# A nanobody at the strands and loops of a SecDF head subdomain

How do you grip a surface where a few greasy side chains are scattered among small, polar and acidic ones? Burying the greasy groups pays, but every polar group buried with them gives up water and needs a new partner. That is the problem posed by our site, a patch of strands and loops on a SecDF P1 head subdomain domain-containing protein from Leucobacter.

Here is the target: MIALGASGCAPSGSGDDSGKPLTAEVVFAAVESIGPGACADDAADMFDAPGSTSTTPQCVRIDPEMRFSTSGGRAALVAASEDADPTPKLIELRLESEDAAQLGDLTGKLVGRAAPQNQMAIIVDGEVRSMPAVMSELSDEVVNISGDRLQELYDRLTG

And here is the starting binder, a 124-residue nanobody: QVQLVESGGSLVQPGGSLRLSCAASGRIDDNYIIGWFRQAPGKEREFVAAISLKNGSTNYADSAKGRFTLSRDNTKNTVYLQMNSLKPDDTAVYYCAAWHKNVIDVFDPPGPYWGQGTQVTVSS

Modelled complex:
Amino acid sequence: MIALGASGCAPSGSGDDSGKPLTAEVVFAAVESIGPGACADDAADMFDAPGSTSTTPQCVRIDPEMRFSTSGGRAALVAASEDADPTPKLIELRLESEDAAQLGDLTGKLVGRAAPQNQMAIIVDGEVRSMPAVMSELSDEVVNISGDRLQELYDRLTG
Amino acid sequence: QVQLVESGGSLVQPGGSLRLSCAASGRIDDNYIIGWFRQAPGKEREFVAAISLKNGSTNYADSAKGRFTLSRDNTKNTVYLQMNSLKPDDTAVYYCAAWHKNVIDVFDPPGPYWGQGTQVTVSS
């Protein structure tokens, strides 16, 4: 894309300081394995997911002992940088302190493991939305989610 | 703010090697991740590899595993991408990017910090 000047397409959505309360449960889970093709059965620890560079579906197995779900929190759709061009968006997920501590513990266990066991699935409404590789322990109460179709995800999180 | 300057792109024969450098400056600390992306003509930009400045943890795209190696110079905030066994399919503009660790989708980061790119051409 040809670079444009600082163009202000302000995100539509909630107020800057607080975001909206979550109305959907977000599950964070360690990835145990990823296999080709859609999942063959409806096991509780297996989820269909799209491939990151492929139209071929994948089947993700999570580790049921290394997961947690949010009990609260807030989300906002924000600009990633005021001086970026174009201005990319992020979902700013603000976790309550107990959930942030659990995320820190989970991500601390995943850093340094070999792929795919260094990945963490982010699951909303039973669908895998992202499987980022965990590069650092996340010890903050604010987590920024990037990727495609952020408006759709934001609507599901706060809808 | 962070500035990124890539260097090292060149024309090389198939099977050859190159080392790309990404020098980061400005307000950058060990809470940042530095990564390499590439874009071939007519294709979308794709992830190649990334390294955490805090602990040196790395992540590689499948196309890079076994052939490319990331490393860093801790004293200069410089990240190196050693590319071996180069193939014509590796021909692309290679971009360096930096993002804060609390942005958790390393495969498609939003920015904001990108270098200008360095051309790698693998051709006989």

Every structure and every change in binding you will meet is computed, and none is measured. Residues are numbered sequentially along each chain, with no antibody numbering scheme. Each variant carries one mutation in the binder and is compared with the incumbent, the best design up to that point.

## CDR3 and the Asn144 strand

We begin in CDR3. Pro110→Ser may render the binder far less potent at binding the target than the starting design. The proline rests against the target's Ala80, Leu90 and Ser146, whereas the serine variant cannot be placed reliably at all. Serine probably gives up both a nonpolar surface and a constraint on the backbone.

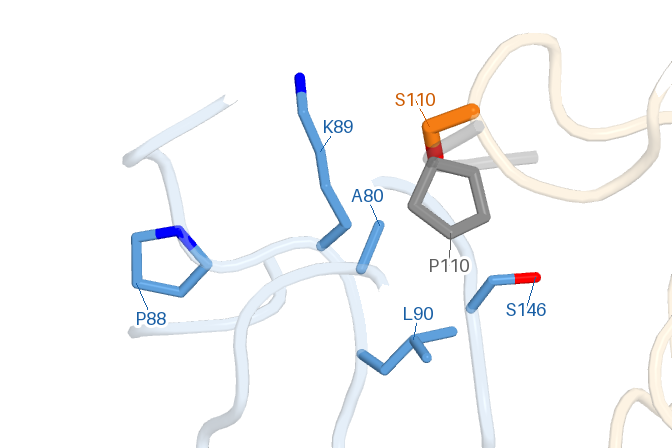
Pro110→Ser near the target's Ala80, Leu90 and Ser146, with the old side chain gray, the new one orange and target residues blue. Each close-up shows one of several predicted models, with close polar atoms joined by dashes; the discussion ignores those that don't recur across predictions.

Next door, there is reason to expect that Pro109→Gly makes binding much weaker. This proline only grazes the target's Ser146, yet with glycine no dependable complex emerges. So small a contact hardly explains the loss, and I suspect the ring is holding the loop in shape.

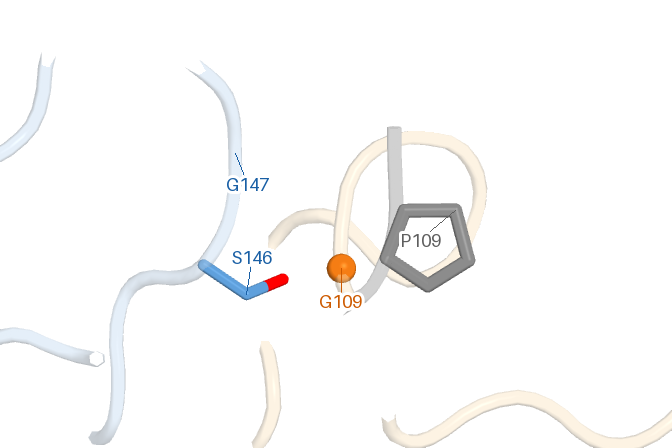
Pro109→Gly beside the target's Ser146 and Gly147.

The bottom line on Asn102→Arg is far poorer predicted binding. The asparagine hydrogen-bonds to the target's Asn144, and their backbones pair as well. With arginine the docking becomes uncertain, perhaps because a long, charged side chain fits badly where two chains run so close.

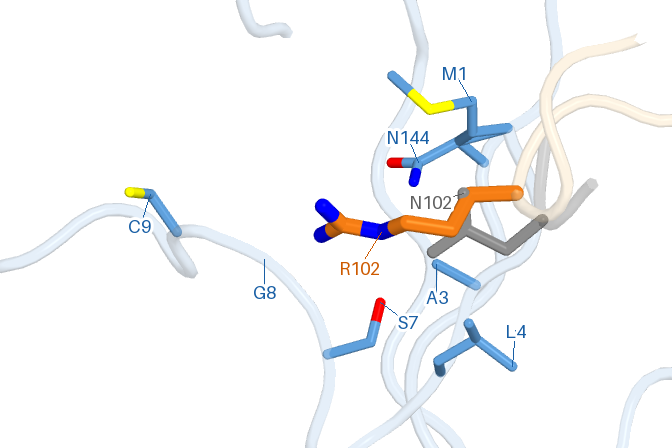
Asn102→Arg with the target's Asn144 and N-terminal residues including Leu4 and Cys9.

## The Met135 patch and the CDR3 prolines

Now to CDR2. As a result of Ser57→Val, predicted affinity increases sharply. Valine brushes the same target residues as serine did: Val111, Gly112 and Met135. Elsewhere, the binder's Ala50 and Val106 gain contact with Met135, and the backbone hydrogen bond to the target's Ser146 passes from binder Asp105 to Asp108. A nonpolar side chain plausibly suits these neighbours, though the benefit may be indirect. This variant becomes the incumbent.

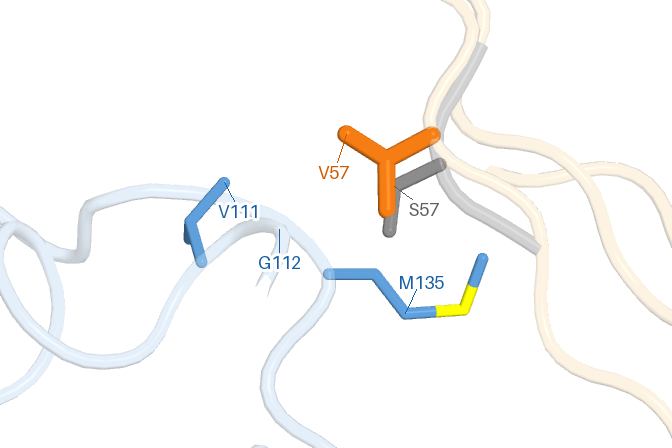
Ser57→Val next to the target's Val111, Gly112 and Met135.

On this new background, Pro109→Gly may render the binder much less potent. Glycine still skims the target's Ser146, but the binder shifts. Its Ile33, Ala50 and Asn55 let go of the target's Met135, its Phe37 and Phe47 move in, and its Asn59 meets the target's Val111. The local contact survives, which again points to loop shape.

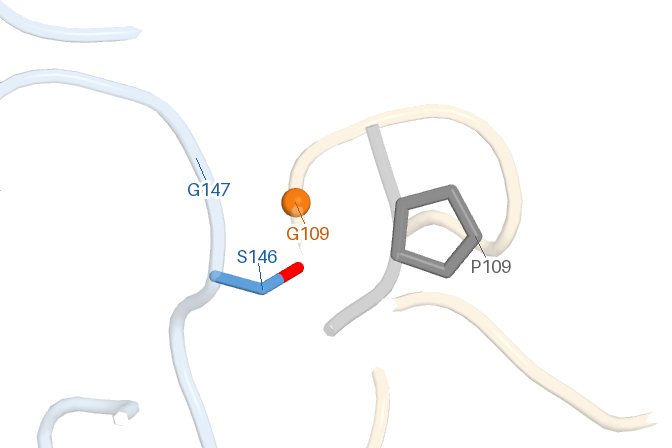
Pro109→Gly with the target's Ser146 and Gly147.

There is reason to expect that Pro110→Ser, also retried with Val57 present, makes binding far weaker. The proline now touches the target's Pro88 along with Ala80, Leu90 and Ser146. With serine, the model again finds no trustworthy arrangement.

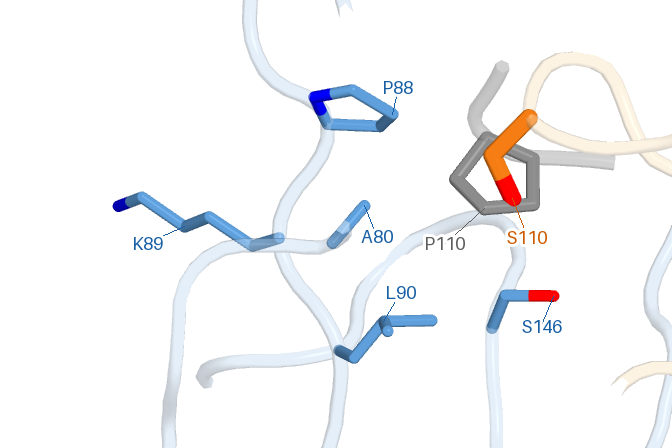
Pro110→Ser among the target's Ala80, Pro88, Leu90 and Ser146.

For Phe107→Glu, the bottom line is much poorer computed binding. The ring makes only glancing contact with the target's Met131, Pro132 and Ala133, and the glutamate variant has no convincing fit. Those largely nonpolar neighbours would offer a carboxylate little in return for its lost water.

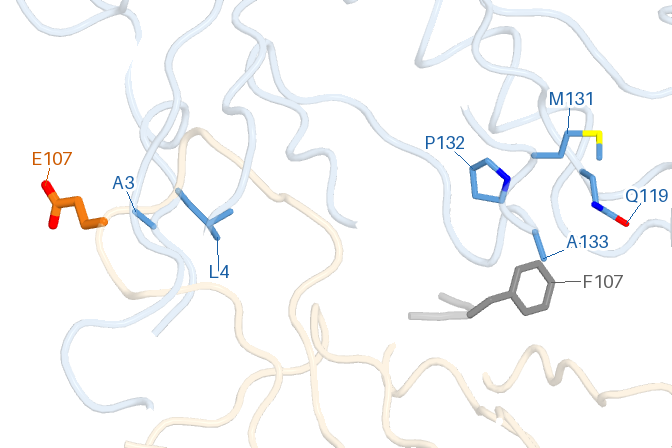
Phe107→Glu, laid onto the earlier design's pose, near the target's Met131, Pro132 and Ala133.

With Pro110→Gln, modelled affinity decreases. Glutamine leaves the proline's cluster of partners and lies against the target's Lys89. The binder slides, exchanging the same contacts around the target's Met135 and Val111 as it did with Gly109. Neither polar replacement appears to reproduce the compact fit of proline.

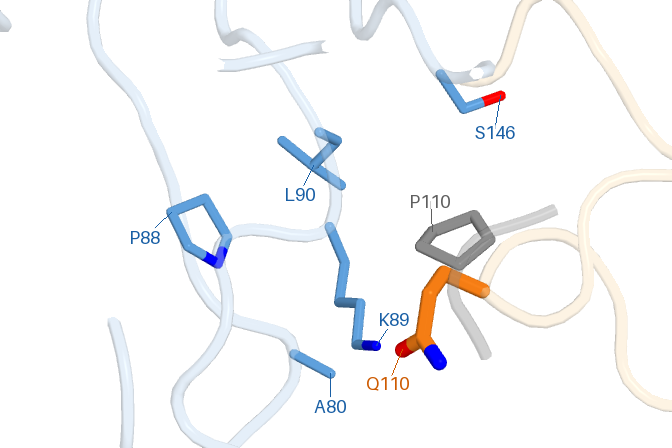
Pro110→Gln with the target's Ala80, Pro88, Lys89 and Leu90.

## The flanks of CDR3

Tyr113→Gln may leave the binder far less potent than the incumbent. The tyrosine has no lasting contact with the target, yet without it the model cannot settle on a binding mode. The contacts do not explain this.

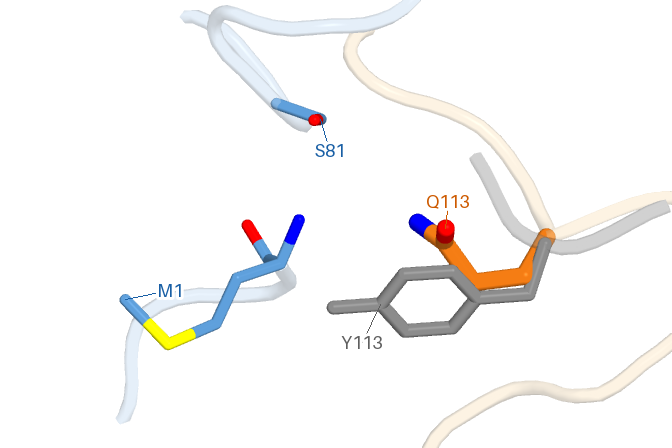
Tyr113→Gln, laid onto the earlier design's pose, with the target's Met1 and Ser81.

There is reason to expect that Tyr113→Gly makes binding weaker. Neither residue steadily touches the target, but the binder docks differently. Taking the two replacements together, the aromatic ring may support CDR3 from within the nanobody.

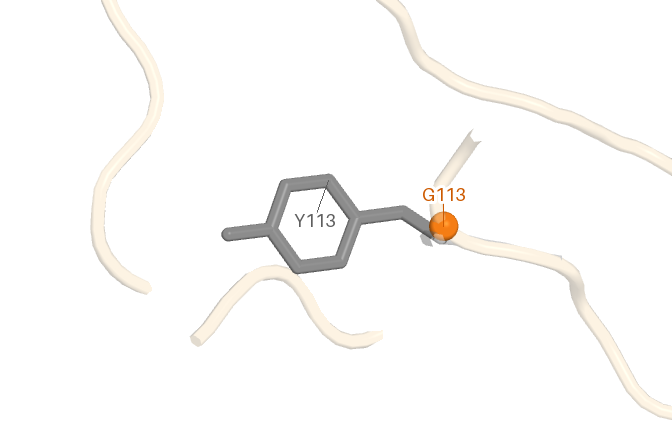
Tyr113→Gly, with the old binder laid onto the new pose and no target residue close enough to draw.

The bottom line on Asn102→Gly is far poorer predicted binding. In the incumbent, this position pairs its backbone with the target's Asn144. Glycine has the atoms to do the same, yet yields no reliable complex. Its flexibility may make that pairing costly to hold.

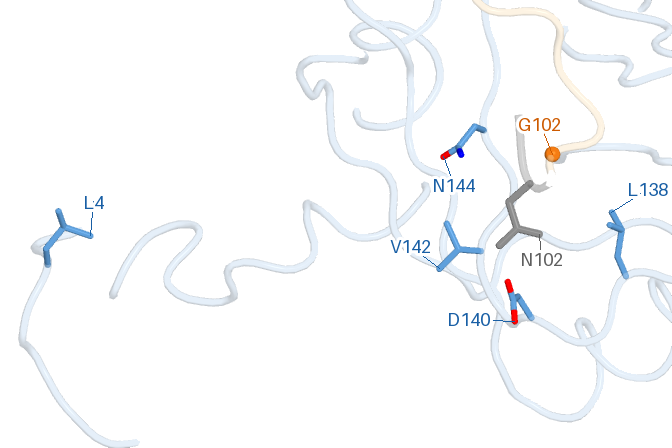
Asn102→Gly near the target's Asp140, Val142 and Asn144.

As a result of Gly111→Ala, computed affinity rises steeply. Neither residue keeps a contact with the target. The binder shifts and even sheds interactions: its Ala50 leaves the target's Met135, Ile104 leaves Ile122, and Asp108 loses its backbone hydrogen bond to Ser146. Those losses do not account for the gain, but a methyl group narrows the backbone's options and may steady the loop. Ala111 joins Val57 in the incumbent.

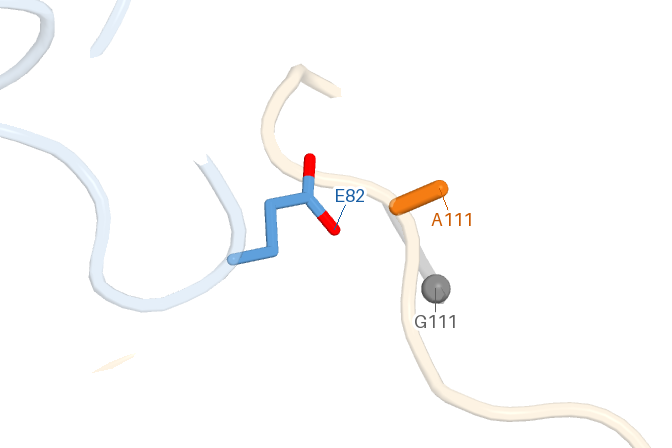
Gly111→Ala with the target's Glu82, the old binder laid onto the new pose.

## From the Glu137–Asp140 loop to Ser146

Back in CDR2, Ser52→Asn may render the binder more potent. In the incumbent's present position, the serine has no steady partner. Asparagine hydrogen-bonds to the target's Ser139, and across the interface binder Pro109 comes to rest on the target's Pro88. The longer amide seems to bridge a gap that the hydroxyl cannot. We carry Asn52 forward too.

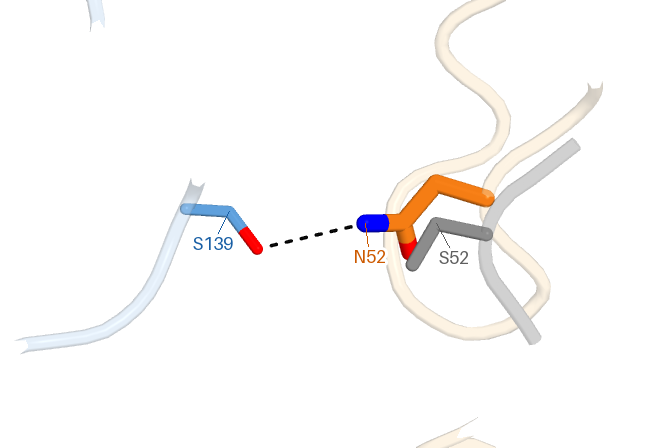
Ser52→Asn beside the target's Ser139.

There is reason to expect that Asn102→Val makes binding much weaker. The asparagine now leans on the target's Val142 while keeping its backbone bond to Asn144. Valine might seem a natural partner for another valine, but this variant has no credible docking. Its branching, or its lack of a polar group, may be responsible.

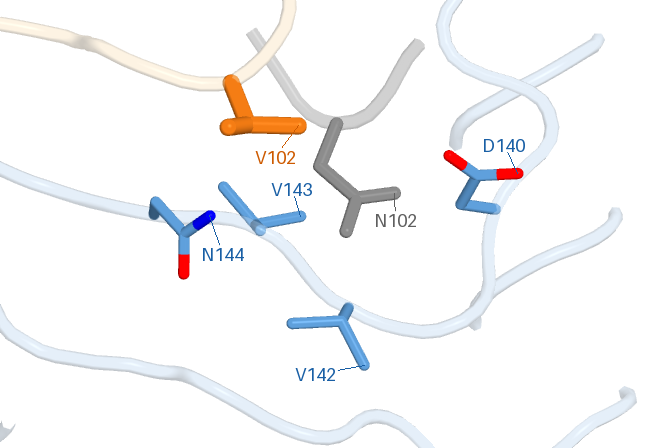
Asn102→Val along the target's Val142, Val143 and Asn144.

On Lys101→Ile, the bottom line is far poorer modelled binding. Lysine lies against the target's Asp140. Isoleucine only brushes the target's Ser136 and Leu138, with the binder in a different orientation. A positive charge probably suits this acidic loop better than a short hydrocarbon does.

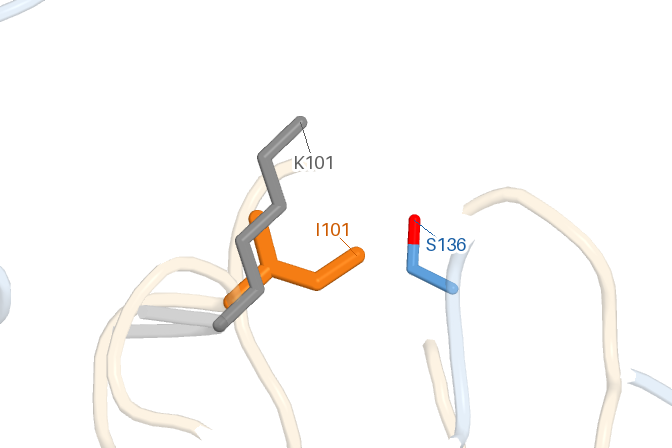
Lys101→Ile near the target's Ser136, the old binder laid onto the new pose.

Following Asn59→Val, predicted affinity decreases. Asparagine touches the target's Val111 and hydrogen-bonds to the backbone of its Glu137. The valine variant sits differently, with the new side chain against the target's Ala133 and Met135. That nonpolar contact apparently does not repay the lost hydrogen bond, so what helps at position 57 does not transfer here.

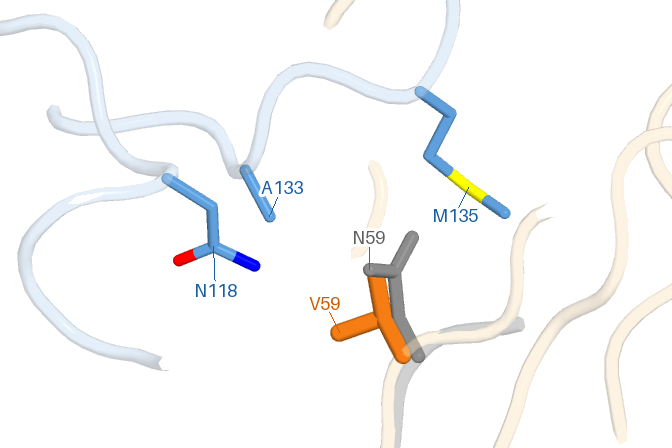
Asn59→Val with the target's Asn118, Ala133 and Met135, the old binder laid onto the new pose.

Pro109→Thr may render the binder far less potent. By now the proline meets the target's Pro88 and makes a backbone hydrogen bond to Ser146. Threonine lies against the target's Gly147 and Asp148 instead. As the binder shifts, its Tyr113 gains a hydrogen bond to the target's Asp83, but Val106 leaves Met135 and Asp108 leaves Ser146. Like glycine, threonine lacks the ring that seems to set this part of the loop.

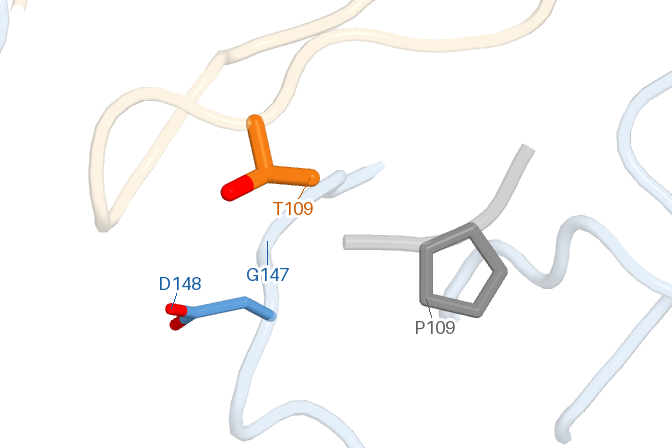
Pro109→Thr beside the target's Gly147 and Asp148, the old binder laid onto the new pose.

There is reason to expect that Asn102→Ser makes binding neither noticeably stronger nor weaker. Serine keeps the backbone pairing with the target's Asn144, and swaps the contact with Val142 for a hydrogen bond to that residue's backbone. Set beside arginine, glycine and valine, this suggests that the position needs a small polar side chain. The incumbent keeps its asparagine.

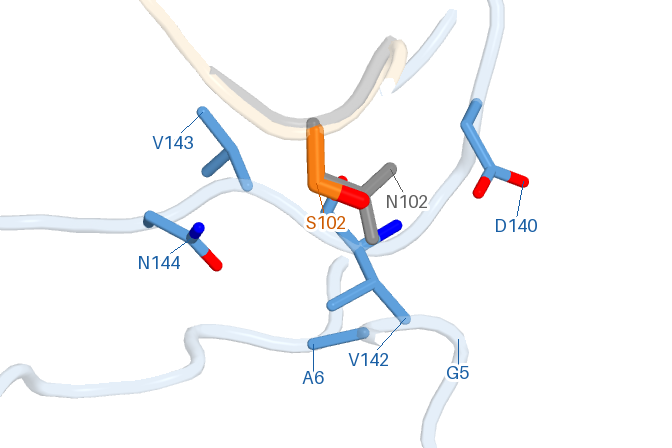
Asn102→Ser along the target's Asp140, Val142, Val143 and Asn144.

## What the target asks of a binder

The best design is Ser52→Asn/Ser57→Val/Gly111→Ala. It is predicted to bind far better than the starting nanobody, and its interface is modelled with confidence.

Its sequence is: QVQLVESGGSLVQPGGSLRLSCAASGRIDDNYIIGWFRQAPGKEREFVAAINLKNGVTNYADSAKGRFTLSRDNTKNTVYLQMNSLKPDDTAVYYCAAWHKNVIDVFDPPAPYWGQGTQVTVSS

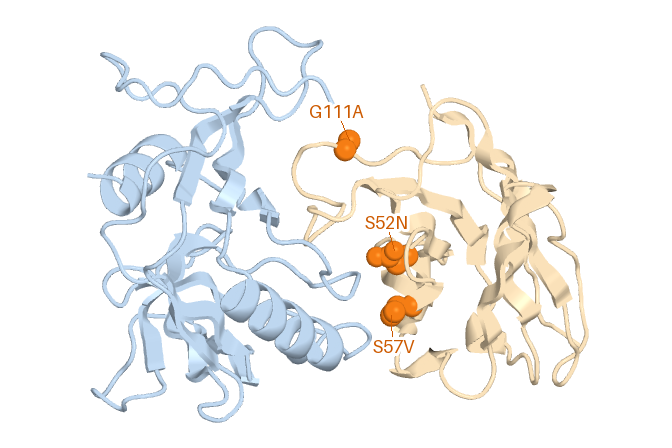
The whole final complex, with the target pale blue, the binder pale orange and the side chains that differ from the start as orange spheres.

The predictions favor a nonpolar enclosure for the target's Met135, supplied here by binder Phe37, Phe47, Trp99, Val106 and Phe107. Binder Ile104 pairs with the Met135 backbone and lies against the target's Pro132, Val134 and Val143. Of these binder positions, only 107 is varied, so the case for the others rests on the modelled structure. Nearby, valine is preferred to serine at binder position 57.

Around that centre, the predictions favor well-placed polar groups: binder Asn52 for the target's Ser139, Asn59 for the Glu137 backbone, Lys101 beside Asp140, and asparagine or serine at 102, where the backbone pairs with Asn144.

They also favor a restrained CDR3, with Pro109 and Pro110 facing the target's Pro88 and Ala80, alanine at 111 and tyrosine at 113. The changes to avoid are replacing either proline, putting an acid at 107, making 59 or 101 nonpolar, and placing arginine, glycine or valine at 102. And before you treat a residue as spare because it misses the target, remember positions 111 and 113, where predicted binding changes greatly with no steady contact to show for it.